User: The target is the S23 ribosomal protein from unclassified Bacillota. How does this 74-residue minibinder sit on it?

Target: MNEFLIVKNMKQFIMSLDNIIINYPRKEHVIKDRLFNDSLDILYLIYEANYSKNKRNIQVKILSKISMLDFYLERSLKNKYISEKECLKKSNQLLTITKMVHGWIKSDKSKL

Starting design: SEAEEEELSAILEEADDLLKQLLKDMDDDDDAPFTVSGAISDKGGVSKSQKDAILERYMKALEEAKAIQEELAQ

This is the structural model for those sequences.
């Protein structure tokens, strides 16, 4: 499995964000912007890693930013901006991407 | 290490299974506005306490996965 499938899943996650961020109150514009912009940053990093010979640091940064998205979702659930069902749906999408990134790191490590 | 990578993979699969179980139960509850001859009451939802236990296991699995990811990143 390759970077194309990771890109596809990340694009699907970004597109699905529109369903939940519309319900955030105006005072939470910072968290809304970070959730969306950090998701775009992850997509950019996937492309950057795909074109890089030394991918490890970029791949780790992707995992770190996914962990931040998990936190943003948890906070959104706690503040009741999203339902538990929506939170778990987004968490499932992020988990799928995490598994793919981990597999990508393993695949590159075996080449050394 | 290779052992840590295998452990991470196993934990991520466990988290995935738990999360899918939670989502399956929630989808069944959303679209059942009424009961007919008890058939709808027979849907295989989990109790609230069982759901909380599954959610706790899921959260614990994610925390363990993060810890291993940090070890592998060093």
């Amino acid at each position: 499995m390759n970077e194309f499938l990771i890109v596809k899943n990340m694009k699907q996650f970004i597109m699905s964000l529109d369903n939940i961020i519309i319900n955030y109150p105006r005072k939470e514009h910072v968290i809304k912007d970070r959730l969306f912009n950090d998701s775009l940053d992850i997509l950019y990093l996937i492309y950057e890693a795909n074109y890089s010979k030394n991918k490890r640091n970029i791949q780790v940064k992707i995992l770190s930013k996914i962990s931040m998205l998990d936190f943003y979702l948890e906070r959104s659930l706690k503040n009741k901006y999203i339902s538990e069902k929506e939170c778990l749906k987004k968490s499932n999408q992020l988990l799928t991407i995490t598994k793919m990134v981990h597999g990508w790191i393993k695949s590159d490590k075996s080449k050394l | 290490s290779e052992a840590e990578e295998e452990e991470l993979s196993a934990i991520l699969e466990e988290a995935d299974d738990l999360l899918k179980q939670l989502l399956k139960d929630m989808d069944d509850d959303d679209d059942a506005p009424f009961t007919v001859s008890g058939a709808i009451s027979d849907k295989g939802g989990v109790s609230k306490s069982q759901k909380d236990a599954i959610l706790e296991r899921y959260m614990k699995a994610l925390e363990e996965a993060k810890a291993i990811q940090e070890e592998l990143a060093q």

Reply: Structures and outcomes here are computed rather than measured, with each effect drawn from a comparison of predicted interfaces. The binder lays its first helix along a helical face of the target. Its Leu8, Leu12, Leu19, Leu22, Leu23 and Met26 cover a strip running from target His102 to Glu84, while acidic side chains pair with target Lys85, Lys99, Lys106 and Lys109. The second helix touches more sparsely, ending against target Arg56 and Val60. Each candidate is made from, and compared with, the best design so far, the incumbent.

User: What do S9D, D16E, I54V and L62K do?

Reply: They are predicted to improve binding, and this candidate becomes the incumbent. Binder position 9 trades a hydrogen bond to target His102 for a salt bridge with Lys106. The longer Glu16 keeps the aspartate's contacts with target Leu95 and Lys99. On the second helix, Val54 stays off the interface and Lys62 grazes target Asp70. The new charge pair may help, but no edit is isolated.

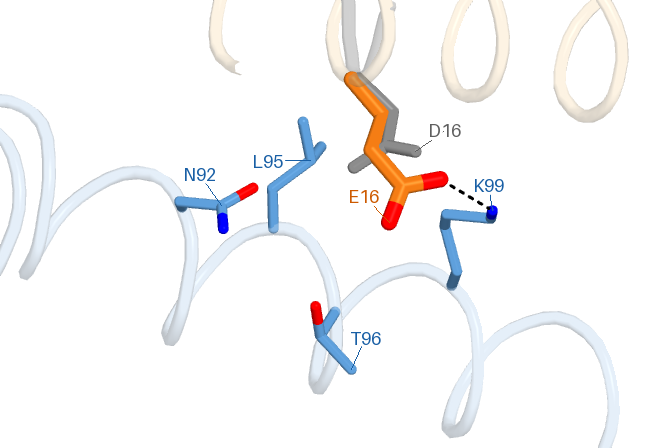
Close-up of D16E near target Asn92, Leu95, Thr96 and Lys99, with the old side chain gray, the new one orange and target residues blue. These views use one predicted model apiece and draw its polar contacts as dashes; the text goes by what most predictions agree on, which may be fewer bonds.

User: What about S1V, L8F, L19T and L55I?

Reply: This candidate ranks far worse and cannot be placed reliably. In the incumbent, Leu8 rests on target His102, Leu19 on target Leu88, Ser91 and Asn92, and Leu55 brushes target Glu84; Ser1 has no lasting contact. A short, polar threonine may fill Leu19's place poorly.

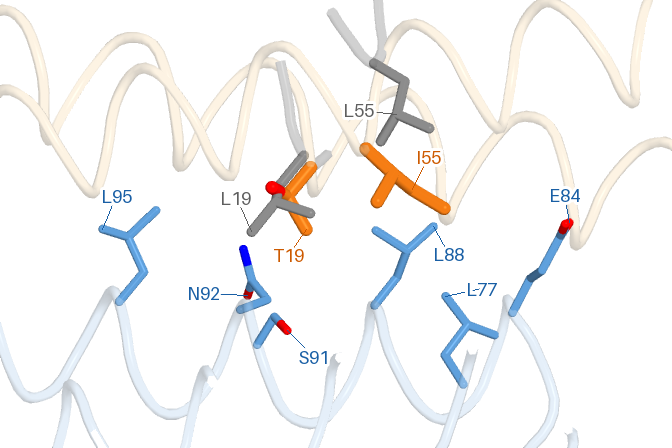
L19T and L55I, with target Glu84, Leu88, Ser91 and Asn92.

User: And L12S, E13Q and D27Q?

Reply: Binding is predicted to be much worse, with no dependable pose. The edits remove a leucine lying against target Thr98, Lys99 and His102, and neutralize partners of target Lys99 and Lys85. Packing and charge attraction probably both suffer.

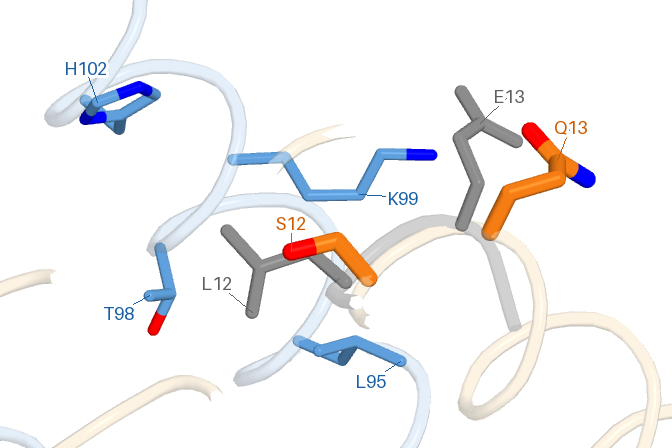
L12S and E13Q beside target Leu95, Thr98, Lys99 and His102.

User: How do A15F and Q69E fare?

Reply: They come out far behind in the prediction. Binder Phe15 presses on target Leu95, which alanine only grazes. Glu69 meets target Leu63 and hydrogen-bonds to His102, where glutamine only skims target Leu63 and Thr98. These added contacts do not explain the loss.

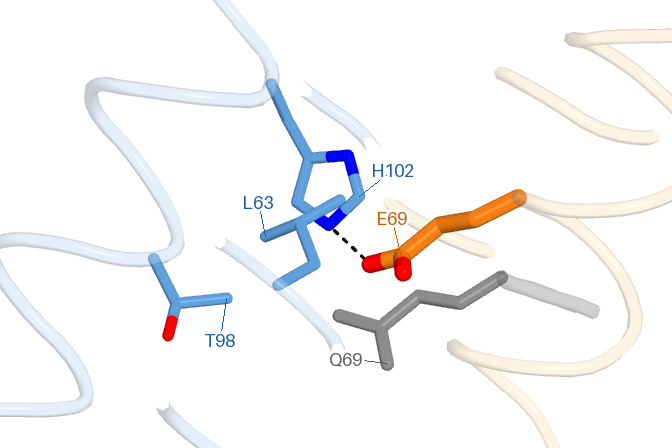
Q69E among target Leu63, Thr98 and His102.

User: What happens with E6I, L12A and L23F?

Reply: The candidate is far less likely to bind, by the model, and its placement is uncertain. Binder Glu6 has no stable contact in the incumbent, so the leucines are likelier causes. Alanine offers less surface to target Thr98, Lys99 and His102, and phenylalanine may not fit Leu23's site against target Leu88, Lys89 and Asn92.

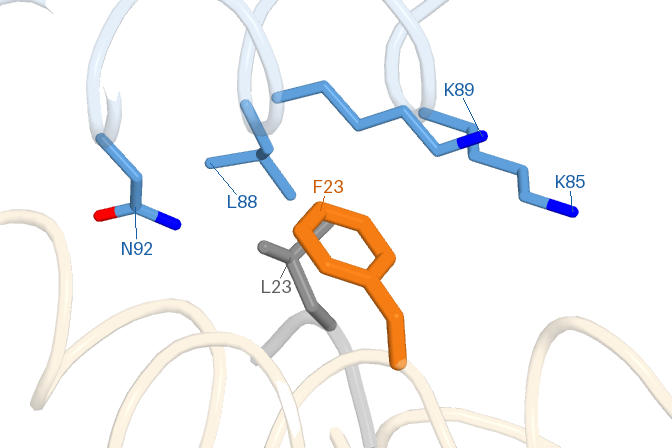
L23F near target Lys85, Leu88, Lys89 and Asn92.

User: And L12I with D27S?

Reply: That pair ranks worse. Binder Ile12 keeps target Lys99 and reaches Leu95, but leaves Thr98 and His102, suggesting that side-chain branching matters here. Ser27 hardly reaches target Lys85, with which aspartate forms a salt bridge. Either change could be responsible.

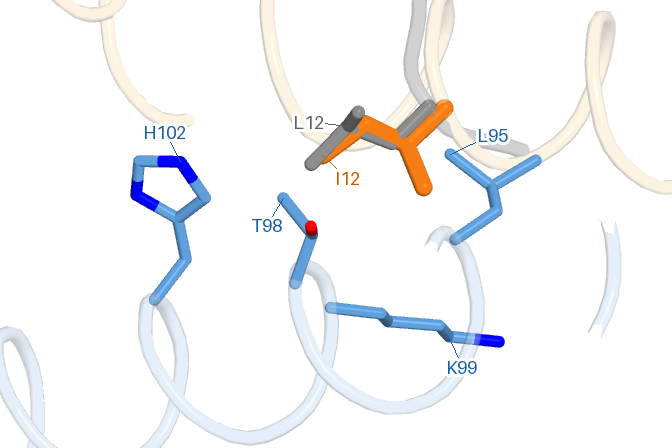
L12I with target Leu95, Thr98, Lys99 and His102.

User: What do L23Y and A73Q give?

Reply: They are predicted to impair binding greatly. Binder Tyr23 lies against target Lys85 and Lys89, giving up leucine's contacts with Leu88 and Asn92. Gln73 keeps target Val60 and adds a hydrogen bond to target Arg56. The lost nonpolar packing may outweigh that bond.

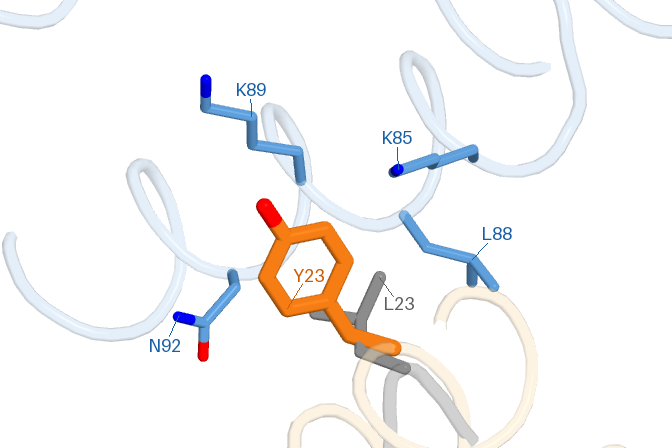
L23Y beside target Lys85, Leu88, Lys89 and Asn92.

User: How about A15I, E16T, L19Q and A73P?

Reply: This candidate is predicted to bind worse. Binder Ile15 settles on target Leu95, while Thr16 leaves it and swaps the salt bridge to target Lys99 for a hydrogen bond. Gln19 hydrogen-bonds to target Ser91 and Asn92 but loses Leu88. Pro73 leaves target Val60, and binder Leu72 loses its backbone bond to target Arg56. Extra packing by binder Leu12, Leu23 and Tyr58 apparently does not compensate.

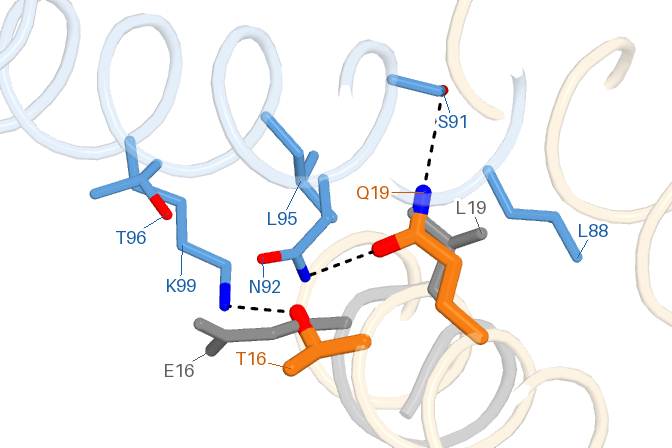
L19Q and E16T near target Leu88, Ser91, Asn92, Leu95 and Lys99.

User: What about L8Q, E16L, L23D and Q69N?

Reply: They rank far worse, and no trustworthy pose emerges. The leucines facing target His102 and Leu88 turn polar, a partner of target Lys99 loses its charge, and the binder's lightly engaged Gln69 shortens. Aspartate beside target Leu88 may be especially costly, since burying a charge is unfavorable.

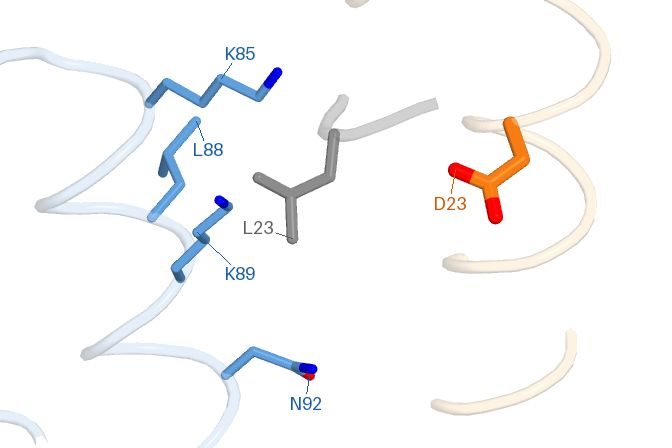
L23D, overlaid on the earlier design's pose, with target Lys85, Leu88, Lys89 and Asn92.

User: And D9S, E16F, L55N and Q69R?

Reply: The prediction puts this candidate far behind, without a settled placement. It removes the acids paired with target Lys106 and Lys99, and alters two glancing contacts on the second helix. Losing two negative charges while adding arginine plausibly suits this lysine-rich face poorly.

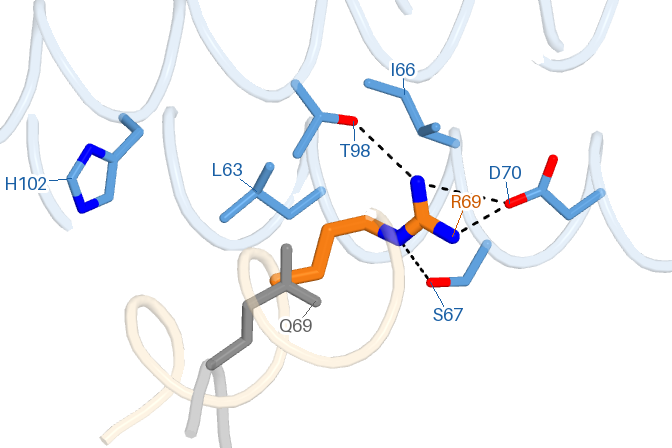
Q69R near target Leu63, Ser67, Asp70, Thr98 and His102.

User: What happens with E4L and F34K?

Reply: The candidate comes out ahead in the prediction, so both edits join the incumbent. Neither first-helix position holds a contact with the target before or after, so contacts do not explain the gain. An effect on the binder's own fold is possible.

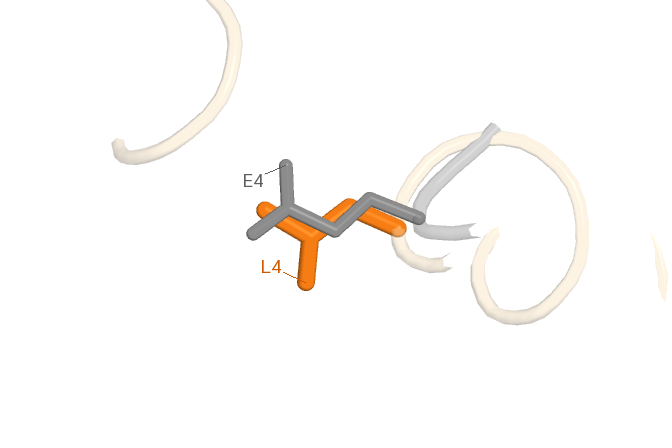
E4L, with no target residue near enough to draw.

User: How do L8W, K20P and D30E do?

Reply: They are predicted to bind far worse, with the pose unresolved. In the incumbent, Leu8 meets target His102, Lys20 brushes target Asn92, and Asp30 pairs with target Lys85. A mid-helix proline breaks backbone hydrogen bonding and may distort the main binding helix, though the bulky tryptophan or longer acid could contribute.

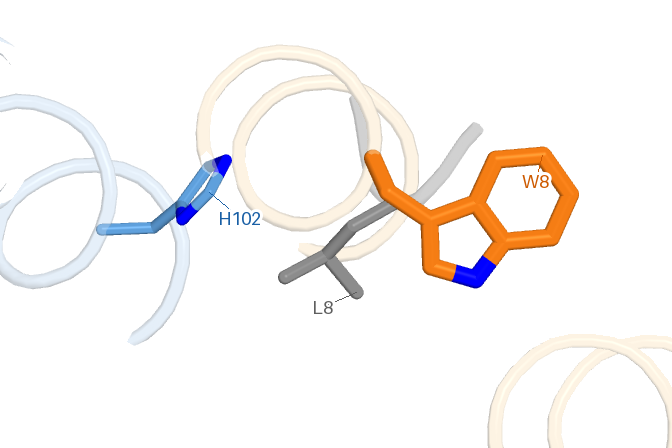
L8W, overlaid on the earlier design's pose, beside target His102.

User: And L8A, E13L and L19H?

Reply: By the model, binding becomes much less likely, and the new contacts cannot be read reliably. Alanine offers target His102 less surface, Leu13 cannot form a salt bridge with target Lys99, and histidine brings a polar ring toward target Leu88. Any of these might hurt.

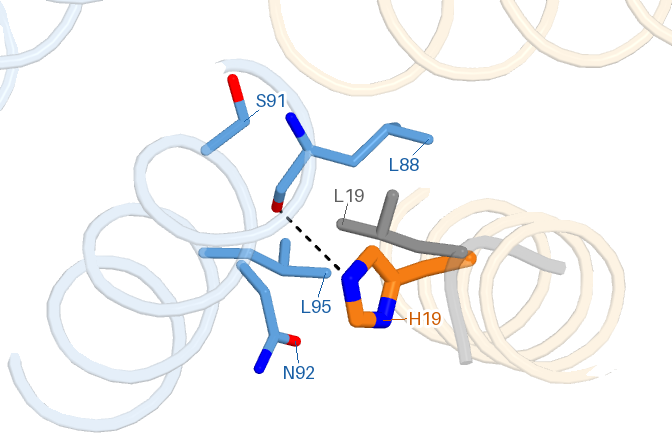
L19H among target Leu88, Ser91, Asn92 and Leu95.

User: What do D9Y, L22S, M26Q and A73D do?

Reply: They rank far worse, leaving no convincing pose. The incumbent's Asp9 engages both His102 and Lys106 of the target, and tyrosine lacks its charge. Binder Leu22 and Met26 cover target Leu88, and Ala73 meets target Val60, so polar replacements probably weaken nonpolar packing on both helices.

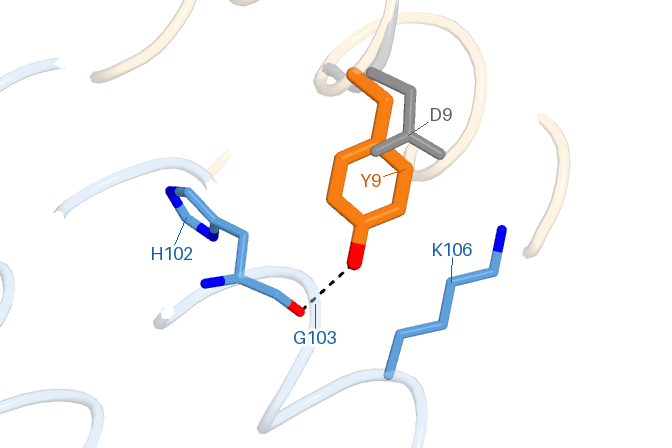
D9Y near target His102, Gly103 and Lys106.

User: What about D9L with L72A?

Reply: The pair is predicted to impair binding. Binder Leu9 lies against target Lys99, His102 and Gly103, replacing aspartate's polar bonds. Ala72 loses the backbone bond to target Arg56, and binder Ala73 and Lys51 release target Val60 and Glu84, respectively. Binder Glu6 takes over target Lys106, and Glu16 and Gln69 gain hydrogen bonds, so the cost may lie in the second helix's lost contacts.

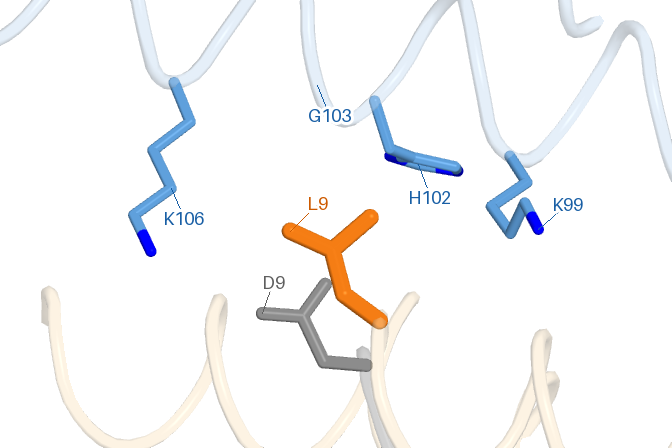
D9L with target Lys99, His102, Gly103 and Lys106.

User: And L8M, A15V and P33A?

Reply: This candidate is predicted to bind better and becomes the incumbent. Binder Met8 keeps target His102, Val15 turns a glancing touch on target Leu95 into packing, and position 33 stays off the interface. Elsewhere, binder Tyr58 gains target Leu88 and Gln69 gains target Leu63 and Ser67, while Asp9 loses target His102 and Leu23 loses target Asn92. A snugger fit or a helix steadied by removing proline could explain the result.

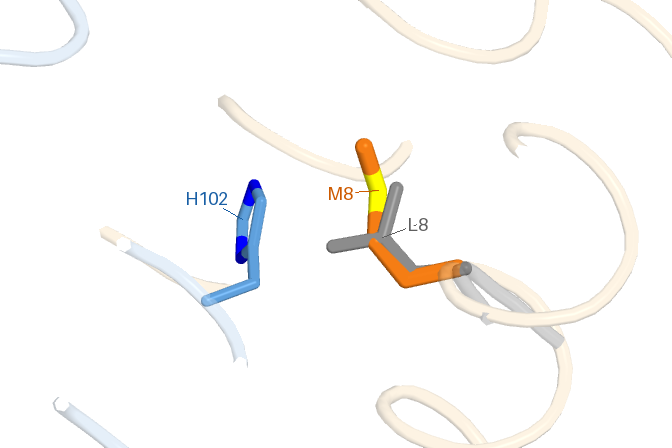
L8M beside target His102.

User: How about V15L, L22F, D30Y and Y58N?

Reply: They fall far behind in the prediction, with no reliable placement. Binder Leu22 and Tyr58 both rest on target Leu88, and enlarging one while shrinking the other may spoil that fit. Leu15 also adds bulk by target Leu95, and Tyr30 removes a charged partner of target Lys85.

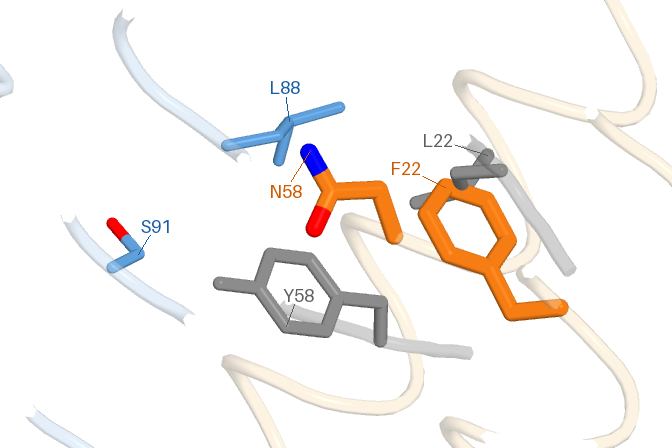
Y58N and L22F, overlaid on the earlier design's pose, with target Leu88 and Ser91.

User: What happens with M8L, E16V and L72E?

Reply: Predicted binding is much worse, and the pose is uncertain. Leucine at binder position 8 meets target His102 in earlier incumbents, making the other edits likelier causes. Val16 cannot keep the salt bridge to target Lys99 and suits helices poorly. Leu72 bonds to target Arg56 through its backbone, so glutamate's effect there is unclear.

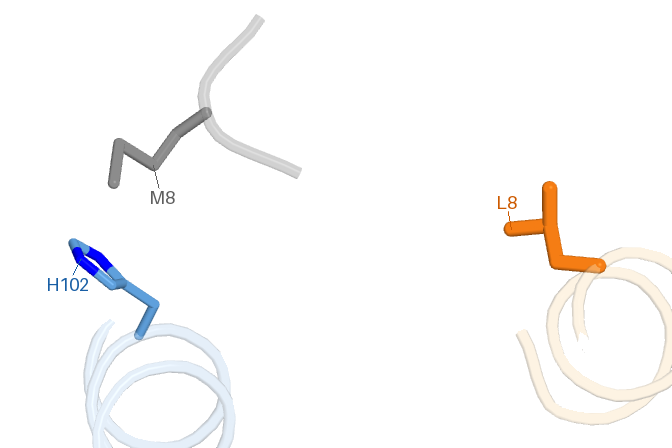
M8L, overlaid on the earlier design's pose, near target His102.

User: And L19F, M26W and Q69Y?

Reply: This candidate ranks far worse and finds no dependable pose. In the incumbent, Leu19 and Met26 flank target Leu88, while Gln69 touches target Leu63 and hydrogen-bonds to its Ser67 and His102. Three larger aromatic side chains may overcrowd these sites.

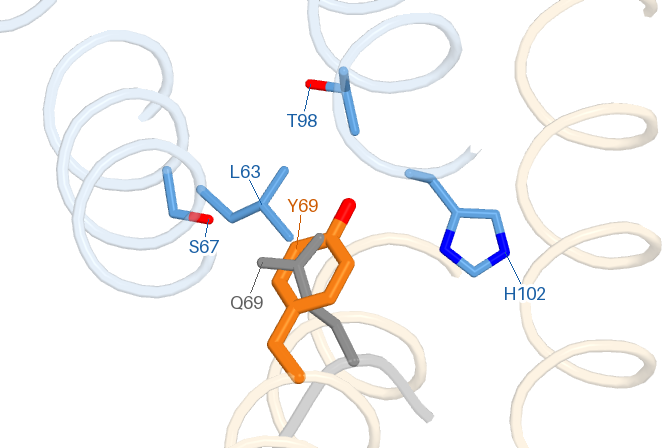
Q69Y among target Leu63, Ser67, Thr98 and His102.

User: Which design is best overall, and what does this target want?

Reply: The incumbent carrying E4L, L8M, S9D, A15V, D16E, P33A, F34K, I54V and L62K ranks far better than the start, with a confidently predicted interface.

Final design: SEALEEEMDAILEEVEDLLKQLLKDMDDDDDAAKTVSGAISDKGGVSKSQKDAVLERYMKAKEEAKAIQEELAQ

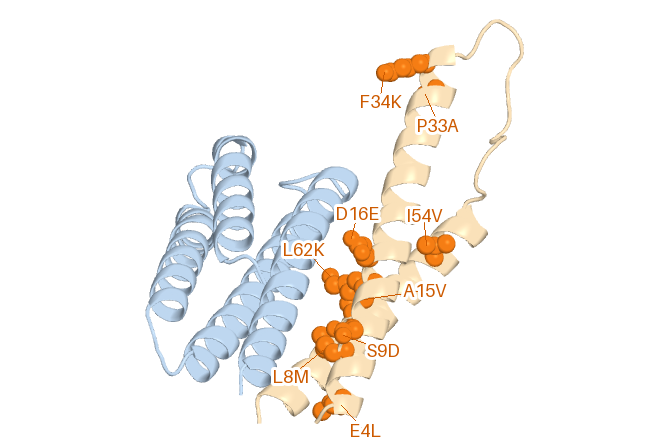
The whole final complex, with the target pale blue, the binder pale orange and side chains that differ from the start as orange spheres.

The predictions favor a helix with a nonpolar stripe of moderate bulk: binder Met8 and Leu12 at target His102, Val15 at target Leu95, and Leu19, Leu22, Leu23 and Met26 around target Leu88. They favor acids alongside it, with binder Glu5 at target Lys109, Asp9 at target Lys106, Glu13 and Glu16 at target Lys99, and Asp27 and Asp30 at target Lys85. The second helix adds Tyr58 on target Leu88, Lys62 paired with target Glu74, a hydrogen-bonding Gln69, and Leu72 and Ala73 at target Arg56 and Val60.

Because the edits come in groups, rules for single positions remain inferences. Still, the predictions favor keeping the lysine-facing acids and avoiding mid-helix proline, as well as aromatic, polar or much smaller replacements in the nonpolar stripe.